The target was a DUF1801 domain-containing protein from Microbacteriaceae.

Target sequence: MTSVDVLLTERAHPLEESLTSIVTVLRGVPGVTESVKWNSPNYALTDDFATLQLRRDDAIQVVLHTGAKAKPEHPAIVVDALPAGARWAGHNRLVLTYREAALSPDDRALLAAVVRAWTSQLV

Starting minibinder sequence: MSAAERLLRADARRVLRKARAITTREEFDDVEGRAWQIKALYGGEPPRVRRALRRFLREVKRILKEKAQ

A model of the two together, with the target as the first chain:
Amino acid sequence: MTSVDVLLTERAHPLEESLTSIVTVLRGVPGVTESVKWNSPNYALTDDFATLQLRRDDAIQVVLHTGAKAKPEHPAIVVDALPAGARWAGHNRLVLTYREAALSPDDRALLAAVVRAWTSQLV
Amino acid sequence: MSAAERLLRADARRVLRKARAITTREEFDDVEGRAWQIKALYGGEPPRVRRALRRFLREVKRILKEKAQ
Repeated sequence: MTSVDVLLTERAHPLEESLTSIVTVLRGVPGVTESVKWNSPNYALTDDFATLQLRRDDAIQVVLHTGAKAKPEHPAIVVDALPAGARWAGHNRLVLTYREAALSPDDRALLAAVVRAWTSQLV
Repeated sequence: MSAAERLLRADARRVLRKARAITTREEFDDVEGRAWQIKALYGGEPPRVRRALRRFLREVKRILKEKAQ
């Protein structure tokens, strides 16, 4: 059982099915390292690129980024299609918000596509 | 006080506590990265919450500047 598995079990998030889908997509990134940072699931390749924020009972937020430190010279990451409610929060910082109890197959596929586009453009 | 403001205040307290206790480069980078994430999470909130966010970010920057010396 991973440290993230322990955290997720203890959190017992009300949106459990959506959370499971989101975690599954992130764990599917080839070569990804999963850890707990700031009591939150954290995902990294060469550098951190995603964090799950689980403090809200009514939402799960995925923060996509390029690492712990700002990278102002990092090329702009381009994502062709975004889920409803996605919000850019600065240079290469994208916040996805999920409020449903379960992701539809289309929503899960879109999340996977966003994550794939993101990770393929990390330098 | 809104739910967003309560969550922000709890996040801020934890980050500021860790910021004051920084002794390593790794801890410094973790605090800085977390402050950025908090900025992203609360940057779209109403003005009252964003004012609290700005106060928090200013305080974190001040502490990090001292720790970088």

All structures and binding changes were predicted computationally, and none was confirmed by measurement.

The first candidate changed L to Y at position 7, in the binder's first helix, where leucine lay against target R55 and R56. As modeled, the substitution appeared to enhance binding greatly, and it was carried forward. Tyrosine met the same two arginines, while binder D11 and R14 drew closer to target R55. An aromatic ring may have suited the flat, charged ends of the arginines better than leucine did.

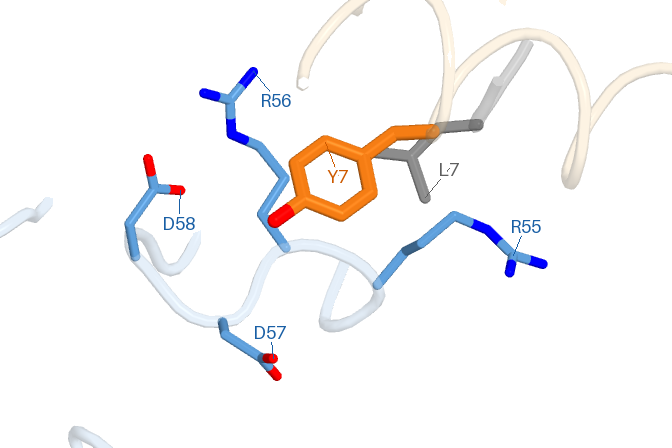
L to Y at position 7 beside target R55 and R56, with the old side chain gray, the new one orange and target residues blue. Here and below, any dashes link polar atoms that lie close in one sampled model; some don't hold up in repeat predictions, and the text doesn't count them.

Next came D to Q at position 11, where the first-helix aspartate formed a salt bridge with target R55 and a hydrogen bond with target Q53. Applied to the best design so far, this was predicted to be highly detrimental. No reliable bound arrangement emerged. Glutamine can form hydrogen bonds but is neutral, so the lost charge was a likely cause.

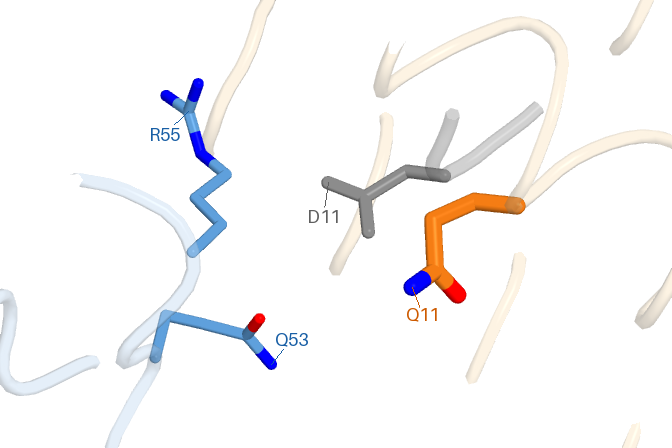
D to Q at position 11, with target Q53 and R55.

A to L at position 10 enlarged a first-helix residue that rested on target R55. It appeared inconsequential for predicted binding and was not kept. Leucine touched the same arginine, and its extra bulk found no new partner.

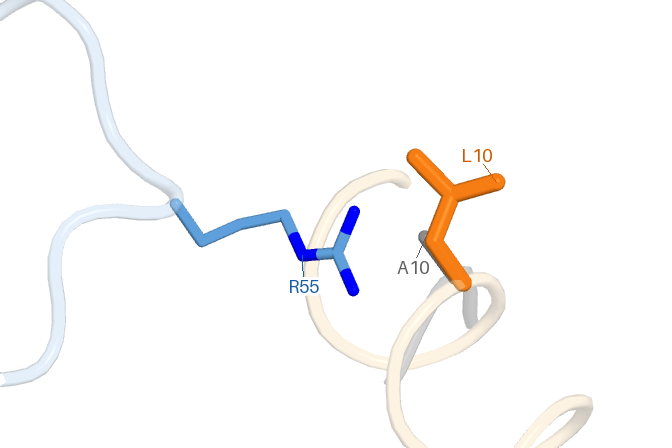
A to L at position 10, with target R55.

One candidate combined Y to D at position 7, A to D at position 10, D to Y at position 30 and G to W at position 44. Binder Y7 had contacted target R55 and R56, and binder A10 target R55, while binder D30 and G44 grazed target W38 and R87, respectively. In our computational screen, the set was predicted to weaken binding sharply. The binder could not be placed with confidence, leaving the cause unresolved, but extra acids near the arginines were evidently not enough to compensate.

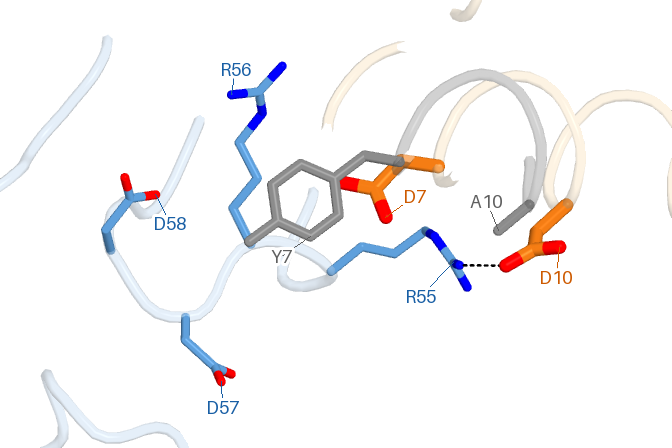
Y to D at position 7 and A to D at position 10, with target R55, R56, D57 and D58.

Q to H at position 37 replaced a second-helix glutamine that touched and hydrogen-bonded to target T51. This variant was expected to bind about as well as the best design so far, and glutamine stayed. Histidine lay against target T51 and V63 without the hydrogen bond, perhaps an even trade of polar contact for packing.

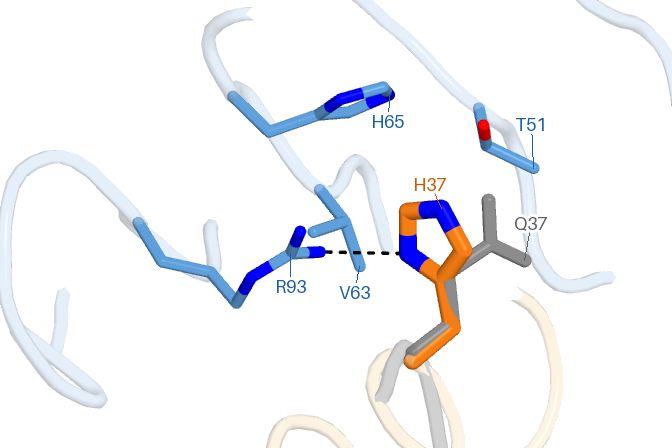
Q to H at position 37, with target T51 and V63.

W to L at position 36 shrank a second-helix side chain that leaned on target R93. In the model it appeared to enhance binding, and it joined Y7 in the best design so far. Leucine kept the same partner, so the contacts did not explain the gain. A smaller side chain may simply have fitted more easily.

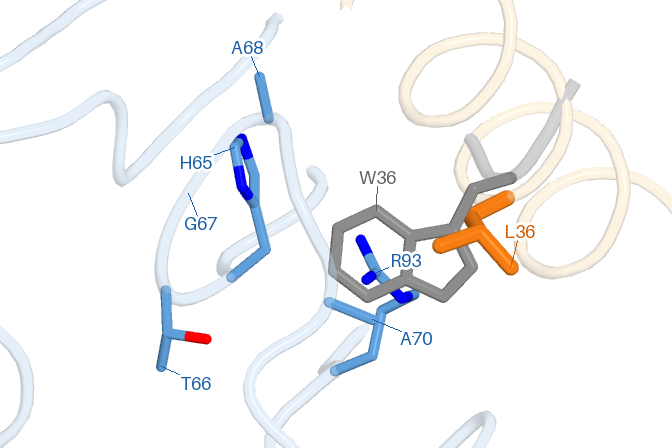
W to L at position 36, with target H65, A70 and R93.

L to G at position 41 removed a second-helix side chain nestled against target Q53, Q61 and V63. For this binder, the substitution was predicted to be very damaging. Glycine made only a backbone hydrogen bond to target Q61. Binder Q37 gained hydrogen bonds to target Q53 and H65, but binder D11 and R34 lost theirs to Q53. Glycine probably left a gap over the target's strands and may also have loosened the helix.

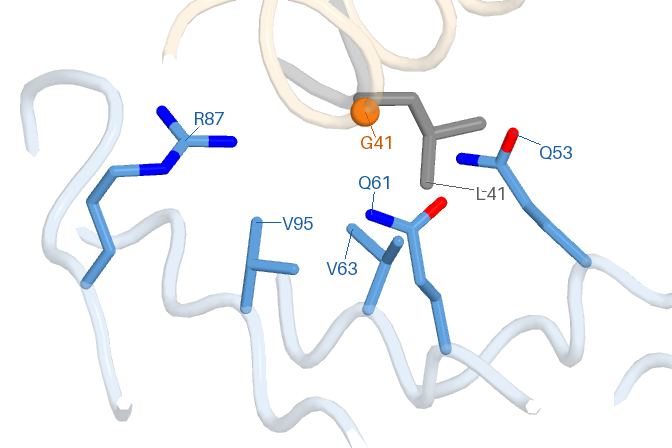
L to G at position 41, with target Q53, Q61 and V63.

Q to N at position 37 shortened the side chain that hydrogen-bonded to target T51. It appeared to matter little for computed binding and was not adopted at this step. Asparagine bonded to target R93 instead, apparently exchanging one polar contact for another of similar worth.

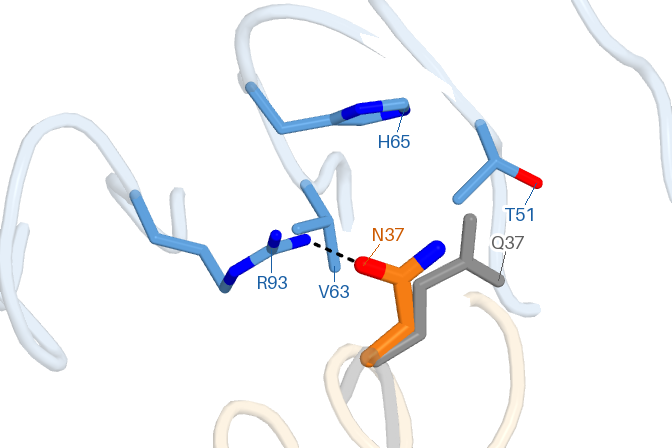
Q to N at position 37, with target T51 and R93.

R to E at position 14 reversed the charge of a first-helix residue lying against target W38 and near the positive target R55. The screen predicted essentially unchanged binding, and arginine stayed. Glutamate only brushed W38, so lost packing may have offset any relief from repulsion.

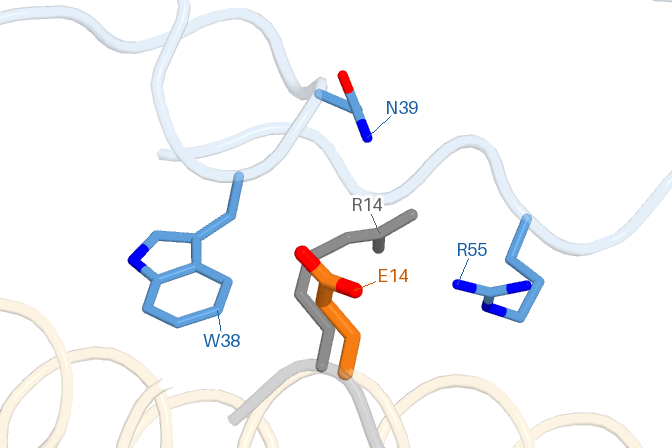
R to E at position 14, with target W38, N39 and R55.

Another candidate joined Y to I at position 7, L to K at position 36, Q to N at position 37 and G to A at position 44. On the target, the tyrosine had contacted R55 and R56, the leucine R93, the glutamine T51 and the loop glycine, faintly, R87. This variant was a stronger predicted binder and became the best design so far.

Binder I7 and K36 kept their predecessors' partners, binder N37 touched target V63 and hydrogen-bonded to target R93, and binder A44 settled against target R87. Elsewhere, binder D30 gained a salt bridge to target K37, although near the negative target D48. Binder Y42 gained a hydrogen bond to target Q53 as binder R34 lost one, and binder A10 left target R55. Several small adjustments may have added up, and no single substitution could be credited.

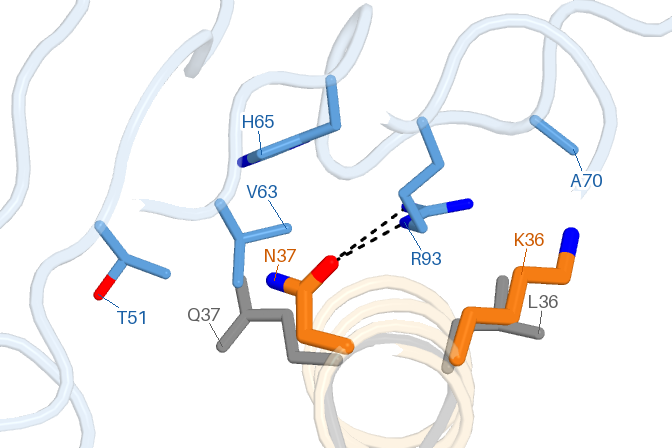
Q to N at position 37 and L to K at position 36, with target T51, V63 and R93.

R to L at position 34 replaced a second-helix arginine that lay on target W38, close to the like-charged target R55. As modeled, it appeared to impair binding severely. Leucine still touched W38, but binder V31 no longer did, and binder D30 lost its salt bridge to target K37. The cost may have come from how leucine unsettled its neighbors.

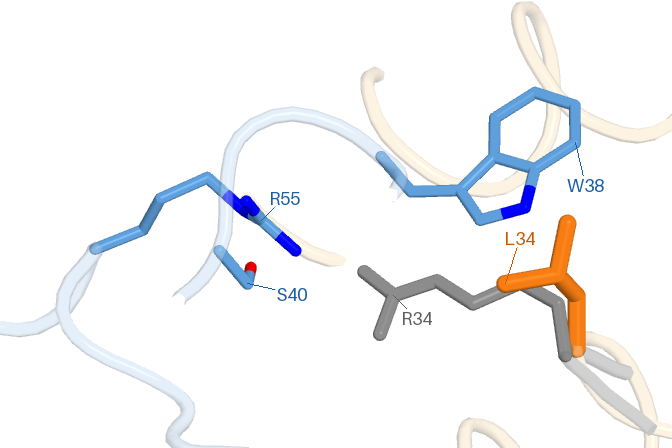
R to L at position 34, with target W38 and R55.

A to L at position 4 enlarged a first-helix residue that only just reached target R56. Applied to this binder, it was predicted to be neutral and was not retained. Leucine made fuller contact with R56, but packing at this edge seemed to be worth little.

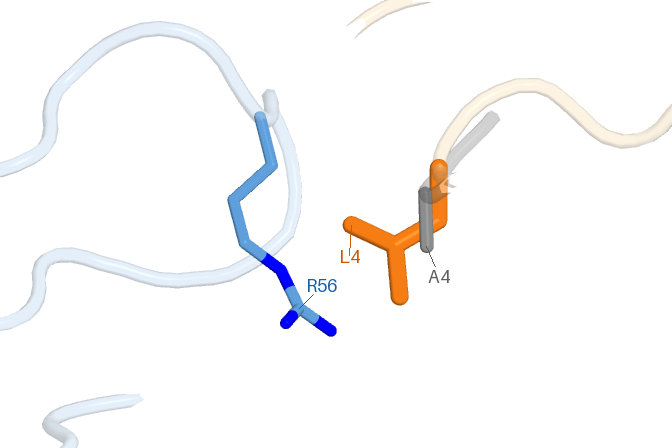
A to L at position 4, with target R56.

Y to L at position 42 replaced the second-helix tyrosine that hydrogen-bonded to target Q53. It appeared strongly detrimental to predicted binding. Leucine found no lasting contact, binder D11 lost its hydrogen bond to target Q53 and salt bridge to target R55, and binder I7 left target R56. New contacts from binder L8 and E45 to R55 did not make up for this. The tyrosine probably helped hold the surrounding polar network in place.

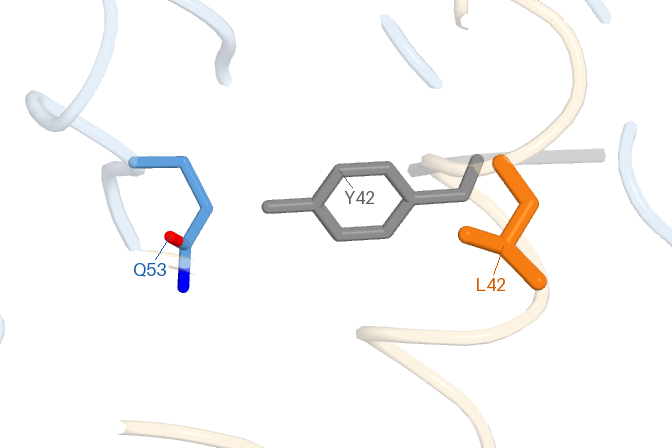
Y to L at position 42, with target Q53.

The next candidate carried I to L at position 7, K to Q at position 18, V to S at position 31 and A to V at position 40. Binder I7 had touched target R55 and R56, binder K18 and V31 had touched target W38, and the backbone of binder A40 had hydrogen-bonded to target R87. The screen predicted much weaker binding. No dependable complex was obtained. Poorer packing around W38 or crowding by valine was plausible, but neither was isolated.

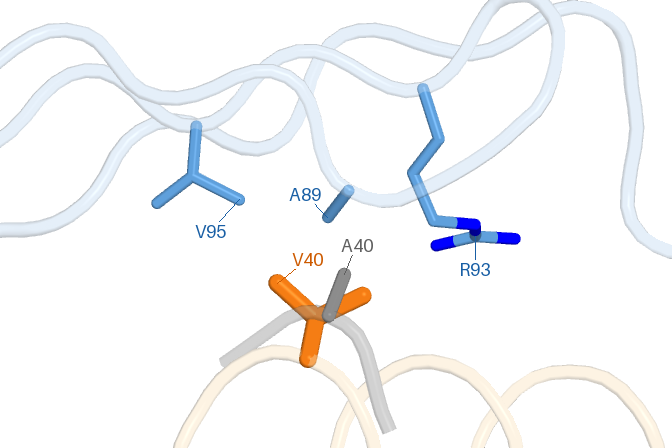
A to V at position 40, with target A89, R93 and V95.

K to A at position 18 trimmed a first-helix lysine resting on target W38. The variant was computed to be about as effective as the best design so far, which stayed in place. Alanine still reached W38, suggesting that lysine's length and charge were dispensable.

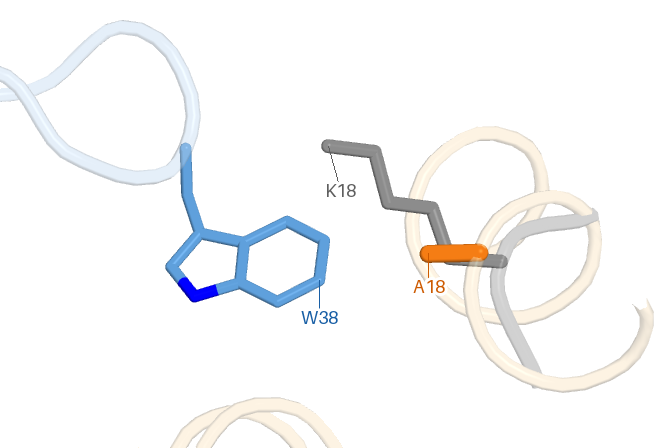
K to A at position 18, with target W38.

L to I at position 41, Y to L at position 42, G to H at position 43 and E to K at position 45 together altered the end of the second helix and its loop. On the target, the leucine had covered Q53, Q61 and V63, the tyrosine had bonded to Q53, the glycine had grazed R87 and the glutamate had paired with R56. In the model, the set appeared to impair binding greatly. The binder sat differently, with its I41 skimming target V78 and the other new residues making no stable contact. Leucine at position 42 had been harmful alone, and lysine may have added repulsion from R56.

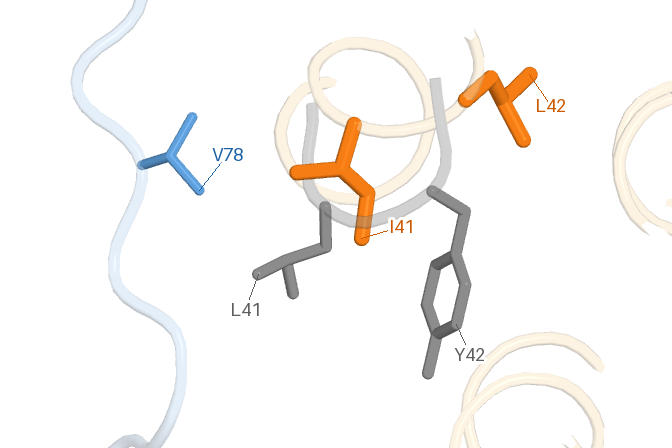
L to I at position 41 and Y to L at position 42, with target V78 and the old binder laid onto the new pose.

A further candidate combined R to H at position 14, E to K at position 32, R to A at position 34 and L to I at position 41. Both arginines had lain on target W38 near target R55, the glutamate had brushed target A70, and the leucine had covered target Q53, Q61 and V63. Applied together, they were predicted to be neutral and were not kept. Binder H14 and A34 still touched W38, H14 hydrogen-bonded to target N39, binder K32 had no stable partner, and binder I41 retained target Q53 and V63. Arginine at position 34 was thus not essential in this setting, though gains may have masked losses.

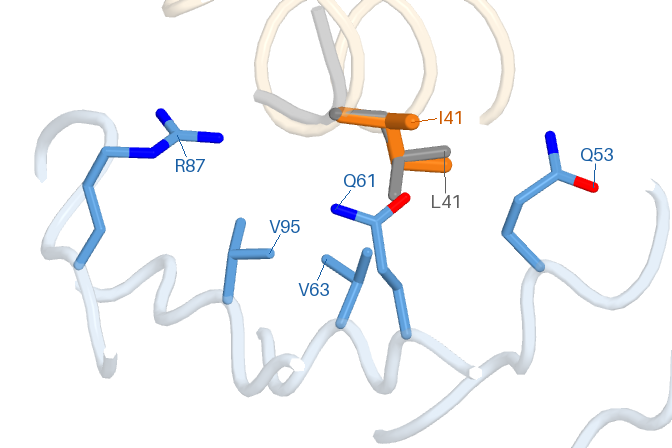
L to I at position 41, with target Q53, Q61 and V63.

E to A at position 45 removed the loop carboxylate that formed a salt bridge with target R56. It appeared very harmful to predicted binding. The model gave no trustworthy placement, suggesting that this charge pair helped anchor the loop.

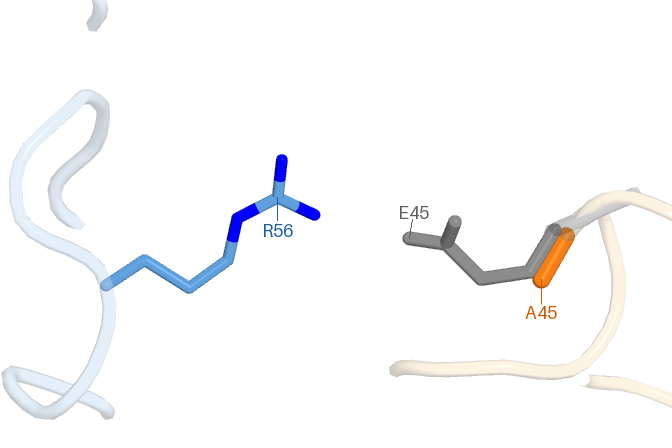
E to A at position 45, with target R56 and the variant laid onto the earlier design's pose.

I to L at position 7, V to K at position 15, K to G at position 36 and A to V at position 44 were tried together. On the target, the isoleucine had touched R55 and R56, the valine W38, the lysine R93 and the alanine R87. The screen predicted a large loss of binding. The binder shifted: its K15 hydrogen-bonded to target W38 and its V44 stayed on target R87, but its L7 and G36 made only glancing contacts. Hydrogen bonds from binder D11 to target Q53 and from binder A40 to target R87 disappeared. These losses probably outweighed new contacts such as a salt bridge from binder D29 to target K69.

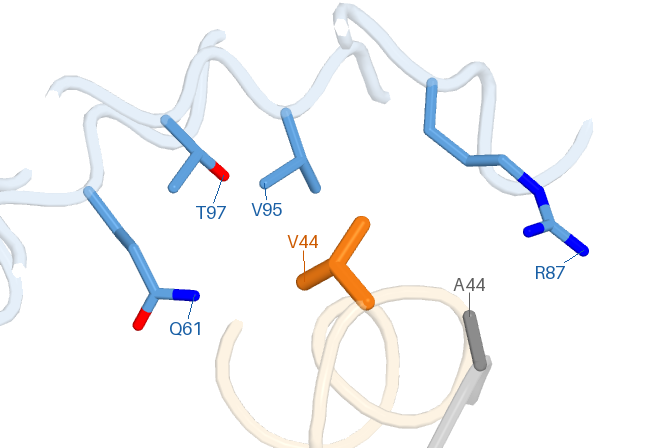
A to V at position 44, with target Q61, R87 and V95.

The best design overall carried L to I at position 7, W to K at position 36, Q to N at position 37 and G to A at position 44. It was predicted to bind far better than the start, with a confidently modeled interface.

Final sequence: MSAAERILRADARRVLRKARAITTREEFDDVEGRAKNIKALYGAEPPRVRRALRRFLREVKRILKEKAQ

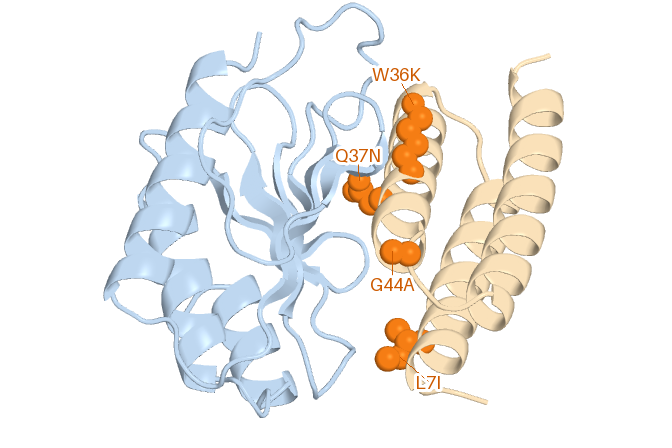
The final complex, with the target pale blue, the binder pale orange and side chains that differ from the start as orange spheres.

The predictions favored acidic residues at binder positions 11 and 45, facing target R55 and R56, and tyrosine at position 42 to bond with target Q53. They also favored a branched hydrophobic residue at position 41 over target Q53 and V63, either leucine or, in one combination, isoleucine. At binder position 7, tyrosine outperformed leucine, and at position 36, leucine outperformed tryptophan. Binder I7, K36, N37 and A44 did better still as a group, covering target R55, R56, R93 and R87.

Target W38 was surrounded by binder positions 14, 15, 18, 31 and 34, of which 14 and 18 tolerated quite different side chains. Extra bulk at positions 4 and 10 brought no predicted gain. The predictions argued against neutralizing binder D11 or E45, placing glycine at position 41, or placing leucine at position 34 or 42.